Minibinder variants against the CheY-P phosphatase CheX

The target is the CheY-P phosphatase CheX from Bacillaceae.

Target sequence: MTAGEKSMNEIIKDVYNGSIVSVKKIIPIDPEVSAPKLIQPPLRVDFGVMIGYTGNVKGELILQSNDAFFSHIGEKMFGMPVEGDMLDSFAGELGNMIAGSLSTYLSEQGLTTDITHPTILKGDATLSGFKRALLVEVAYPNDQILSIYLLLNN

Starting binder sequence: GIRIPLPETDRPVVTRAVLPSGVEVEVEASLAPNGRYYFRVGLAYRARRTGELVEREFDFYFLRDDPKRQLFAEAYVVNFARQFAAAD

The predicted pose of the binder on its target:
């Protein structure tokens, strides 16, 4: 199926499924994934990473959690501590790896995308330049949550 | 760990190694768009529980703007290889 034959709802489903596949592939911790939600602006982010998409899918992907859980993910991924000055660098790389994996998944569905360099969001950032976002909450042991937002620009 | 030489041209660089655990690793590193590397990783090892040959595969992108990120990529390959082998 080509991109010219896909509805917006089918594209959203591909992005949702691709996000789940990508998180499971990249992060070596067993997840429990919630049903997706659609949310409206504004979105407030205490700590996270944002990556832009262009092409057949236009918008932003945001990973959000607390800094302690990002640090824990990094330790599981690399087998070494990820703390202090390395945390922002790691969060950027995690966002990059997940977004790249999602872009590959979308290409397999006939949706060509490019991704931007990651941007670290912290200090209670407020995002409101979008129409709606798809939210996927990924639960991990010890009540830890990674929130994945796809900001849709129409 | 493993040393993964990085491509400087459009030709992929292939690295083959055997980790101390006995896990065989093949890494293909290539240039990817937008300032990135792309890594394809193949693993082969004998499962501890059954003795049977197991093959696993994974891939990932990494940003190429900082040499320290190469060390993260190398650590990622080794850590995932170890986790796959331990689970089997």
């Amino acid at each position: 199926m080509t991109a010219g034959e896909k509805s917006m709802n089918e594209i959203i489903k591909d992005v949702y499924n691709g996000s789940i596949v990508s998180v499971k592939k990249i992060i070596p911790i067993d997840p429990e994934v919630s049903a997706p939600k659609l949310i409206q602006p504004p979105l407030r982010v205490d700590f996270g990473v944002m990556i832009g998409y262009t092409g057949n899918v236009k918008g932003e992907l945001i990973l959000q959690s607390n800094d302690a859980f990002f640090s824990h993910i990094g330790e599981k991924m690399f087998g070494m501590p990820v703390e202090g000055d390395m945390l922002d660098s790691f969060a950027g790389e995690l966002g990059n790896m997940i977004a790249g994996s999602l872009s590959t998944y979308l290409s397999e569905q006939g949706l060509t995308t490019d991704i931007t360099h990651p941007t670290i969001l912290k200090g209670d950032a407020t995002l409101s330049g979008f129409k709606r976002a798809l939210l996927v909450e990924v639960a991990y042991p010890n009540d830890q949550i990674l929130s994945i937002y796809l900001l849709l620009n129409n | 760990g493993i040393r993964i030489p990085l491509p400087e041209t459009d030709r992929p660089v292939v690295t083959r190694a055997v980790l101390p655990s006995g896990v065989e690793v093949e890494v293909e590193a290539s240039l990817a768009p937008n300032g990135r590397y792309y890594f394809r990783v193949g693993l082969a090892y004998r499962a501890r529980r059954t003795g049977e040959l197991v093959e696993r595969e994974f891939d990932f992108y990494f940003l190429r703007d900082d040499p320290k990120r190469q060390l993260f990529a190398e650590a990622y390959v080794v850590n995932f290889a170890r986790q796959f082998a331990a689970a089997d």

All structures and outcomes described here are computed predictions, plausible but not checked by experiment.

1. Q83Y mutates the helix of the starting binder, which serves as the parent until a variant outscores it. Q83 rests against target P28 and hydrogen bonds to the backbone of target K76. The variant scores far below the parent and has no reliably predicted binding position. A rigid ring probably cannot reproduce the bond made by the slimmer amide.

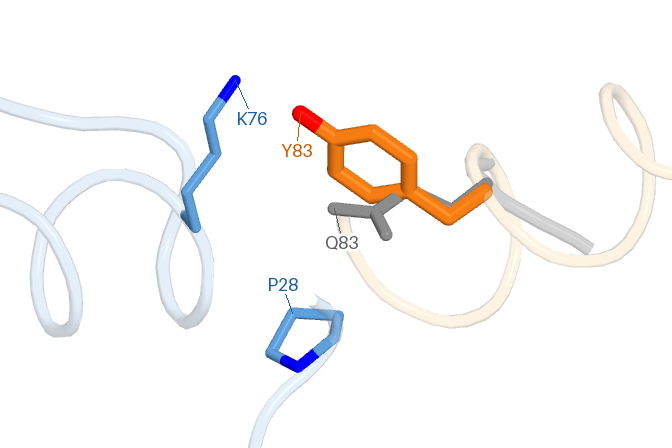
Q83Y overlaid on the parent's pose near target P28 and K76, with the old side chain gray, the new one orange and target residues blue. Each close-up shows one of several predicted models, with close polar atoms joined by dashes; the description keeps to bonds found in a majority of the models.

2. R36L replaces an arginine in the binder's third strand that touches target N96 and I115 and hydrogen bonds to N96 and the T116 backbone. The calculation disfavors it and leaves the binder's placement uncertain. Leucine is shorter and has no side-chain hydrogen bond donors, so losing these polar links is the likely cost.

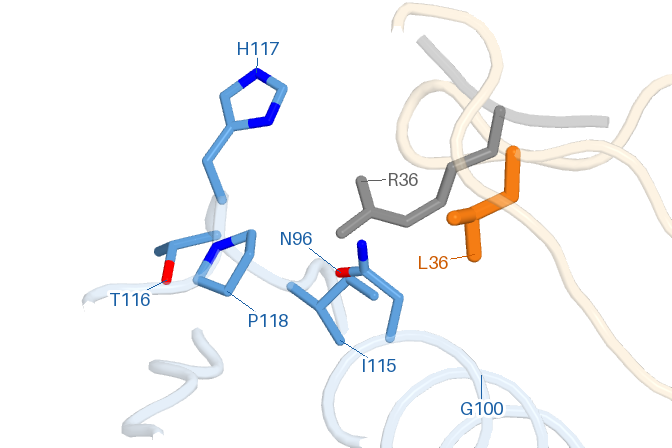
R36L with target N96, I115 and T116.

3. D59Y removes a salt bridge between the binder's fourth strand and target K25. It is strongly disfavored, and no dependable complex emerges. The cause could be either the missing charge or the added bulk of the ring.

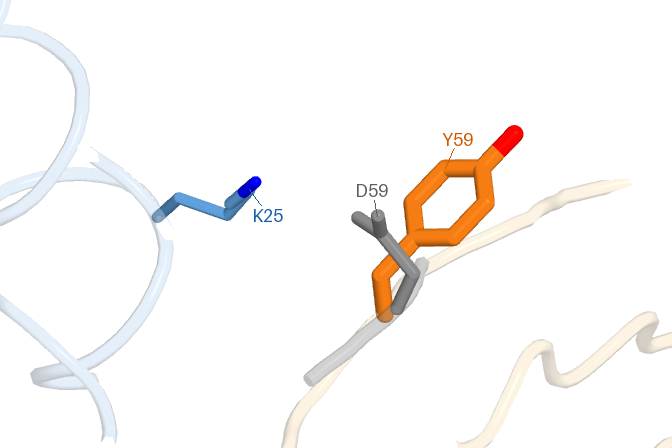
D59Y overlaid on the parent's pose beside target K25.

4. L63H changes a fourth-strand leucine that lies against target E93, N96 and P118, with a backbone hydrogen bond to E93. This variant scores below the parent. Its position on the target is too uncertain to assign contacts, but a flat, polar ring may fit this spot less well than a branched hydrocarbon.

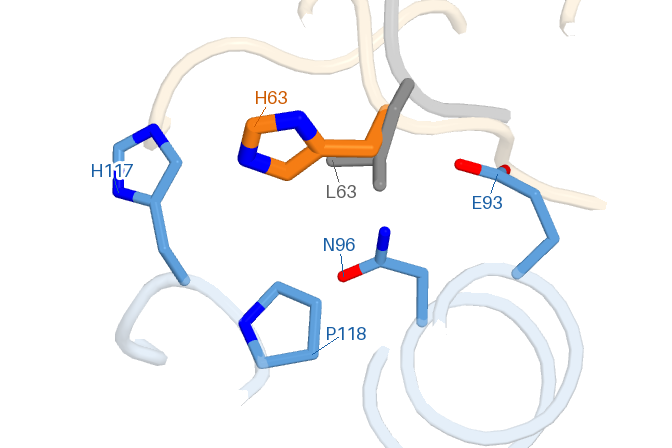
L63H among target E93, N96, H117 and P118.

5. F80R exchanges a helix phenylalanine that touches target P28 for arginine. The calculation strongly favors the variant, which becomes the parent. R80 touches the same proline, so the contacts do not explain the gain. Possibly the position is partly exposed to water and better suited to a flexible, charged side chain.

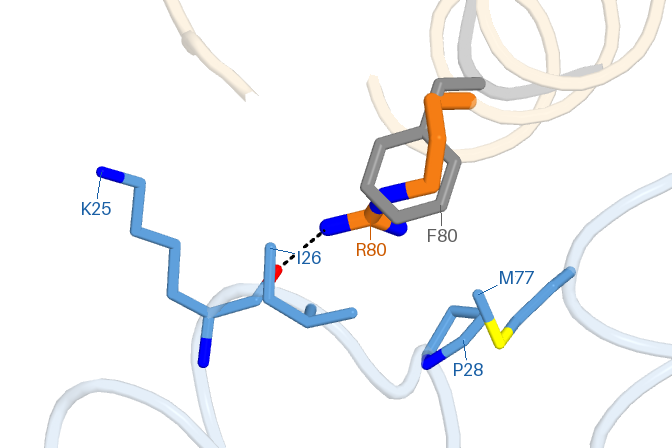
F80R near target K25, I26, P28 and M77.

6. Y61F takes the hydroxyl off a fourth-strand tyrosine that lies over target G100 and hydrogen bonds to target T104. It scores above the parent and is carried forward. F61 still covers G100, where the lack of a side chain lets a ring approach the target helix closely. The bond to T104 is gone, and it may never have repaid the cost of stripping water from the hydroxyl.

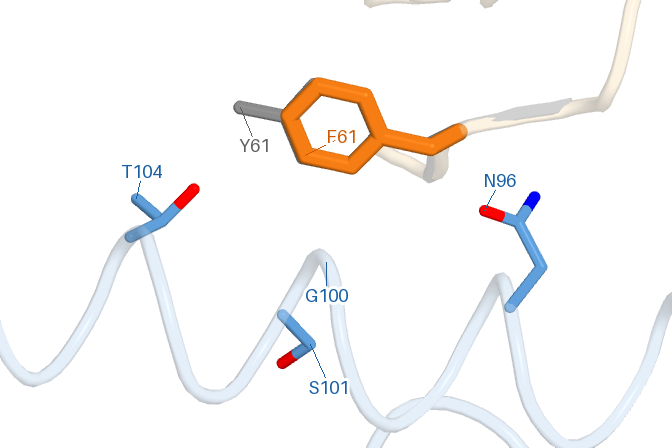
Y61F with target N96, G100, S101 and T104.

7. A75W puts tryptophan in place of a helix alanine that contacts target F78. The mutation is disfavored. W75 reaches target M80 and M86 as well as F78, but binder F62 loses target F78, binder F72 loses target M80, and binder R80 loses a hydrogen bond it makes to the target K25 backbone in the parent. The indole seems to gain its contacts at the expense of other residues.

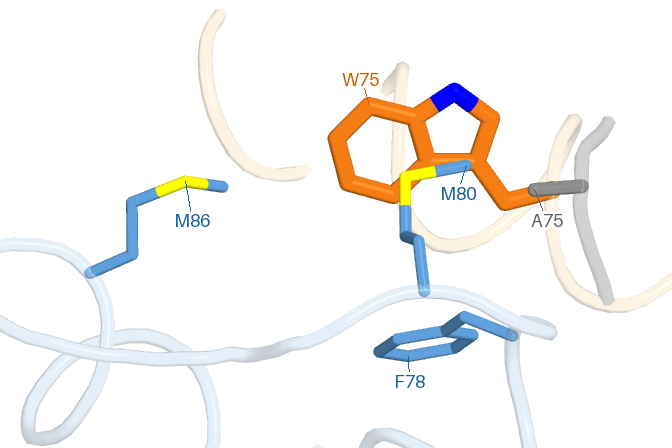
A75W beside target F78, M80 and M86.

8. F62I alters a fourth-strand residue in contact with target F78, E93 and M97. Favored by the calculation, this variant becomes the parent. I62 touches only E93, and the binder gives up the salt bridge from R69 to target E93 and the bond from R80 to the target K25 backbone. In exchange, binder N34 settles against target D114 and bonds to the I115 backbone, while binder F61 gains a backbone hydrogen bond to target N96. The smaller, beta-branched side chain suits a strand and may let the sheet seat better.

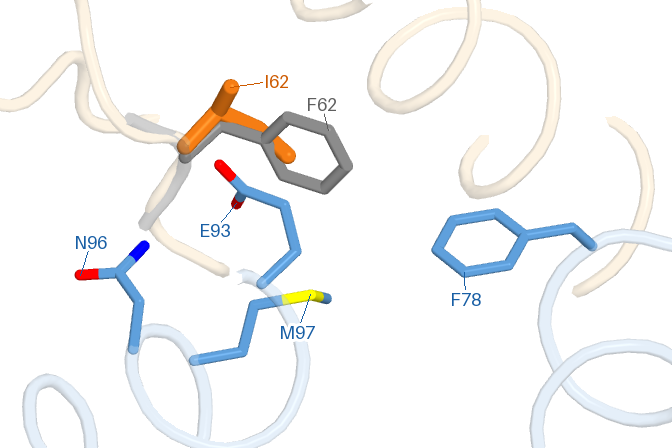
F62I with target F78, E93, N96 and M97.

9. Q83L substitutes leucine for the helix glutamine that meets target P28 and bonds to the target K76 backbone. The variant falls far below the parent, with no trustworthy binding geometry. Leucine is close to glutamine in size yet fares badly, as tyrosine does, which points to the amide's hydrogen bond as the important feature.

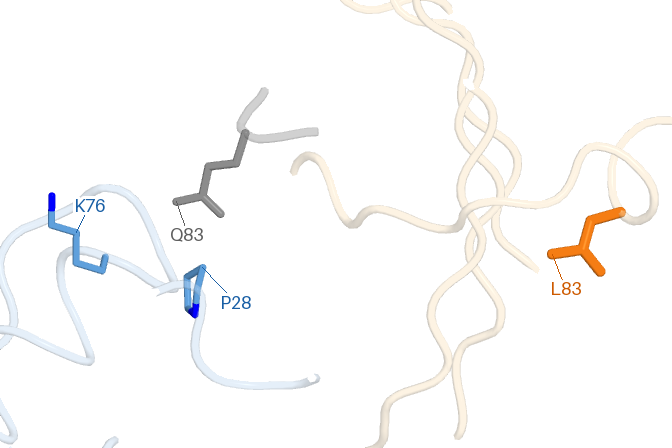
Q83L overlaid on the parent's pose near target P28 and K76.

10. L63Q replaces the leucine that now contacts target E93, N96, H117 and P118. The calculation disfavors it. Q63 keeps the backbone bond to E93, still touches E93 and N96, and hydrogen bonds to H117, but no longer reaches P118. Binder A75 picks up target M80 and binder R80 bonds to the target K25 backbone, while binder N34 loses its bonds to target D114 and I115. The additions apparently do not make up for the lost nonpolar fit and loop contacts.

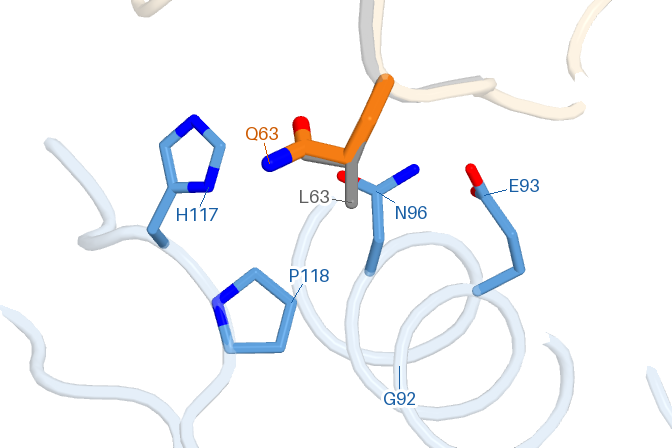
L63Q among target E93, N96, H117 and P118.

11. L63N puts a shorter amide in place of the same leucine, between target E93, N96, H117 and P118. It scores below the parent. N63 retains only the backbone bond to E93, and binder N34, R36 and F61 lose hydrogen bonds to target I115, T116 and N96, respectively. With histidine, glutamine and asparagine all disfavored, leucine's nonpolar bulk probably helps hold this region in place.

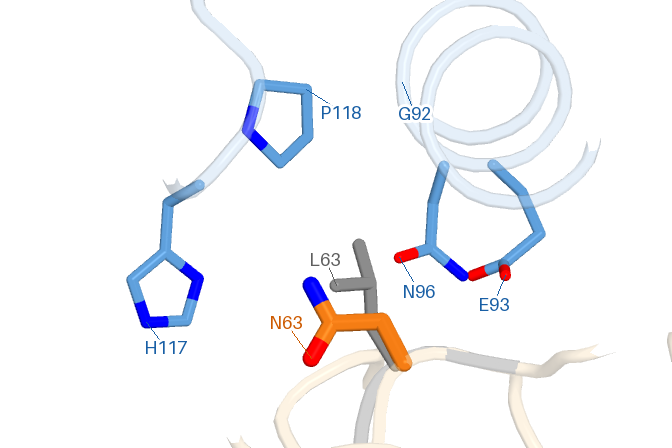
L63N among target E93, N96, H117 and P118.

12. K68H changes a binder loop lysine that leans on target M86. The variant scores about level with the parent and is not kept. H68 still touches M86 and adds a hydrogen bond to target S89. Binder D65, A75 and R80 also gain contacts, but binder N34 loses its packing against target D114 and its bond to the I115 backbone. These changes may roughly cancel.

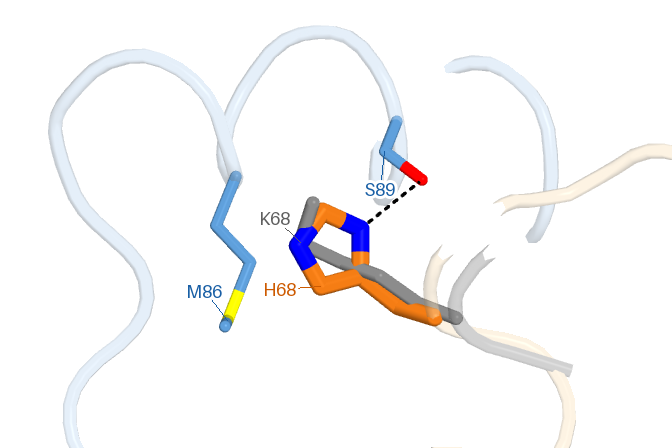
K68H beside target M86 and S89.

13. D59N neutralizes the aspartate that forms the salt bridge with target K25. The calculation has no clear preference, so the parent stays. N59 hydrogen bonds to K25 instead. The charge therefore seems dispensable, and the penalty for D59Y more likely reflects bulk or the loss of a short polar partner for the lysine.

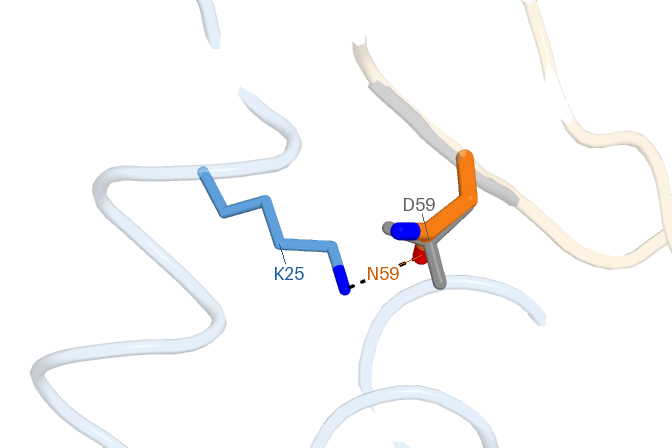
D59N beside target K25.

14. Y76R mutates a helix tyrosine whose ring sits against target M77, F78 and M97 and which hydrogen bonds to the target I26 backbone. The variant is heavily disfavored and cannot be placed on the target with confidence. Arginine would probably bury a charge among these nonpolar side chains without filling the space as the ring does.

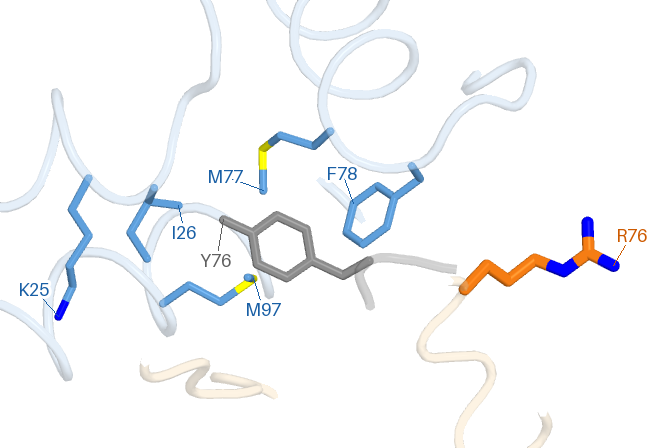
Y76R overlaid on the parent's pose with target I26, M77, F78 and M97.

15. N34W replaces a binder loop asparagine that touches target D114 and I115, hydrogen bonding to D114 and the I115 backbone. It scores far below the parent. W34 makes no lasting contact with the target and the binder shifts, so that binder K68 leaves target M86 and binder F72 leaves target S89 and F90. The small amide likely anchors this end of the interface in a way that a bulky indole cannot.

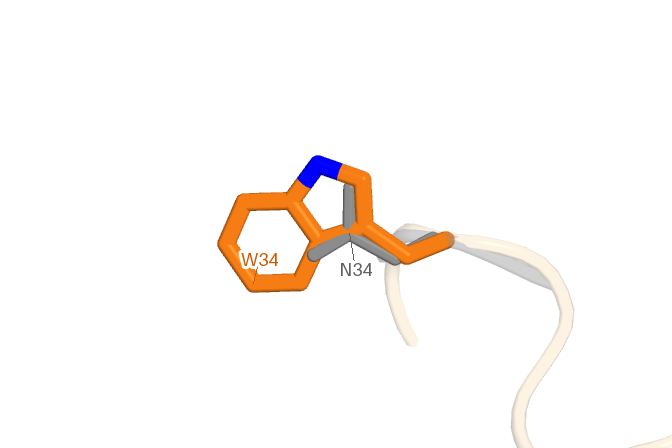
N34W with the parent overlaid on the variant's pose and no target residue near enough to draw.

16. L31R changes a second-strand leucine that has no consistent contact with the target. The result is essentially a tie, and the parent is retained. R31 does not engage the target either, which probably explains why such different side chains score alike.

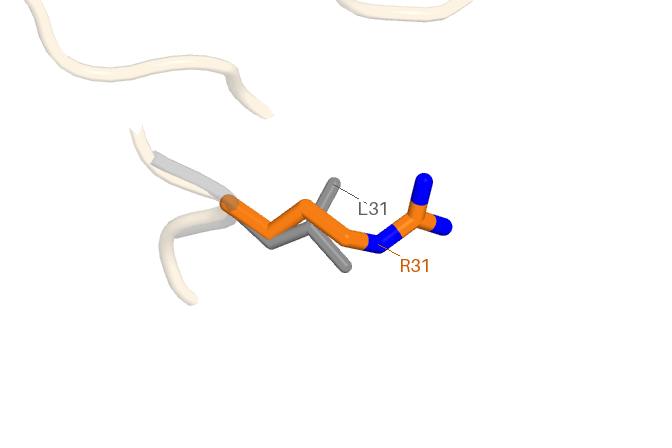
L31R, with no target residue near enough to draw.

17. F72Q swaps out a helix phenylalanine surrounded by target F78, M80, M86, S89, F90 and E93. The calculation strongly disfavors the mutation and finds no convincing bound arrangement. Methionines and aromatic rings make good partners for phenylalanine, and a smaller, polar glutamine presumably leaves this patch poorly filled.

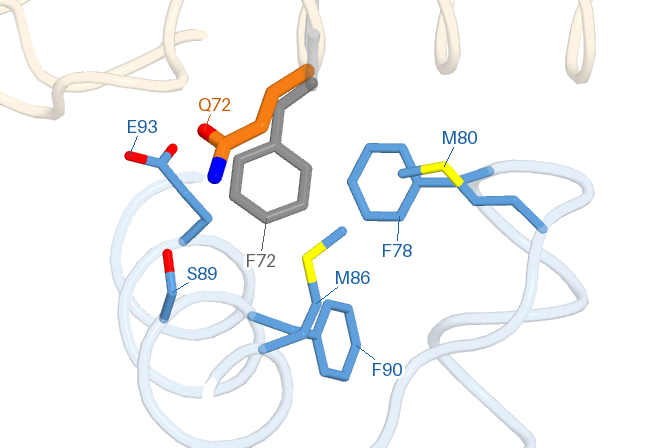
F72Q overlaid on the parent's pose among target F78, M80, M86, S89, F90 and E93.

The best design overall is variant 8, which carries F80R, Y61F and F62I. It scores far above the starting binder, and its interface is predicted with confidence.

Final binder sequence: GIRIPLPETDRPVVTRAVLPSGVEVEVEASLAPNGRYYFRVGLAYRARRTGELVEREFDFFILRDDPKRQLFAEAYVVNRARQFAAAD

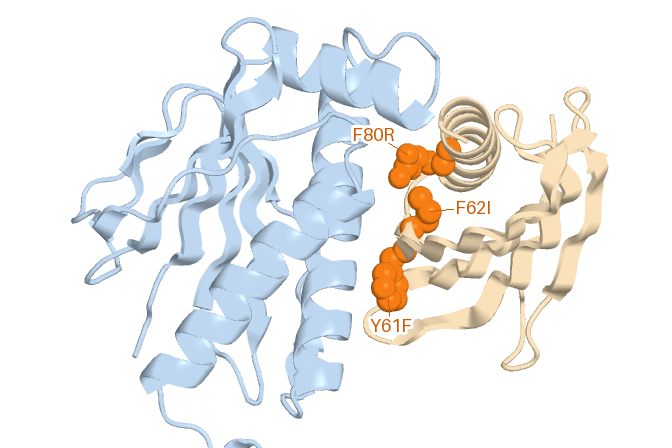
The whole final complex, with the target pale blue, the binder pale orange and side chains that differ from the start as orange spheres.

Against CheX, the predictions favor a binder helix that covers the nonpolar surface around target F78 with aromatic rings at positions 72 and 76, next to a small residue at 75. Near target P28, they prefer arginine to phenylalanine at binder position 80, and a glutamine at 83 that can bond to the target K76 backbone.

Along the binder's fourth strand, they favor nonpolar side chains: F61 over target G100, I62 beside target E93, and L63 reaching target P118. The polar anchors are binder N34 and R36, bonded to target N96 and the stretch from D114 to T116, and a short side chain at binder position 59, either aspartate or asparagine, facing target K25. Binder positions 31 and 68 tolerate the substitutions tried.

The predictions argue against large rings at binder positions 34, 59, 75 and 83, polar replacements at 63, 72 and 76, and leucine in place of the hydrogen-bonding side chains at 36 and 83. Extra contacts at one position need not improve predicted binding when other residues lose theirs.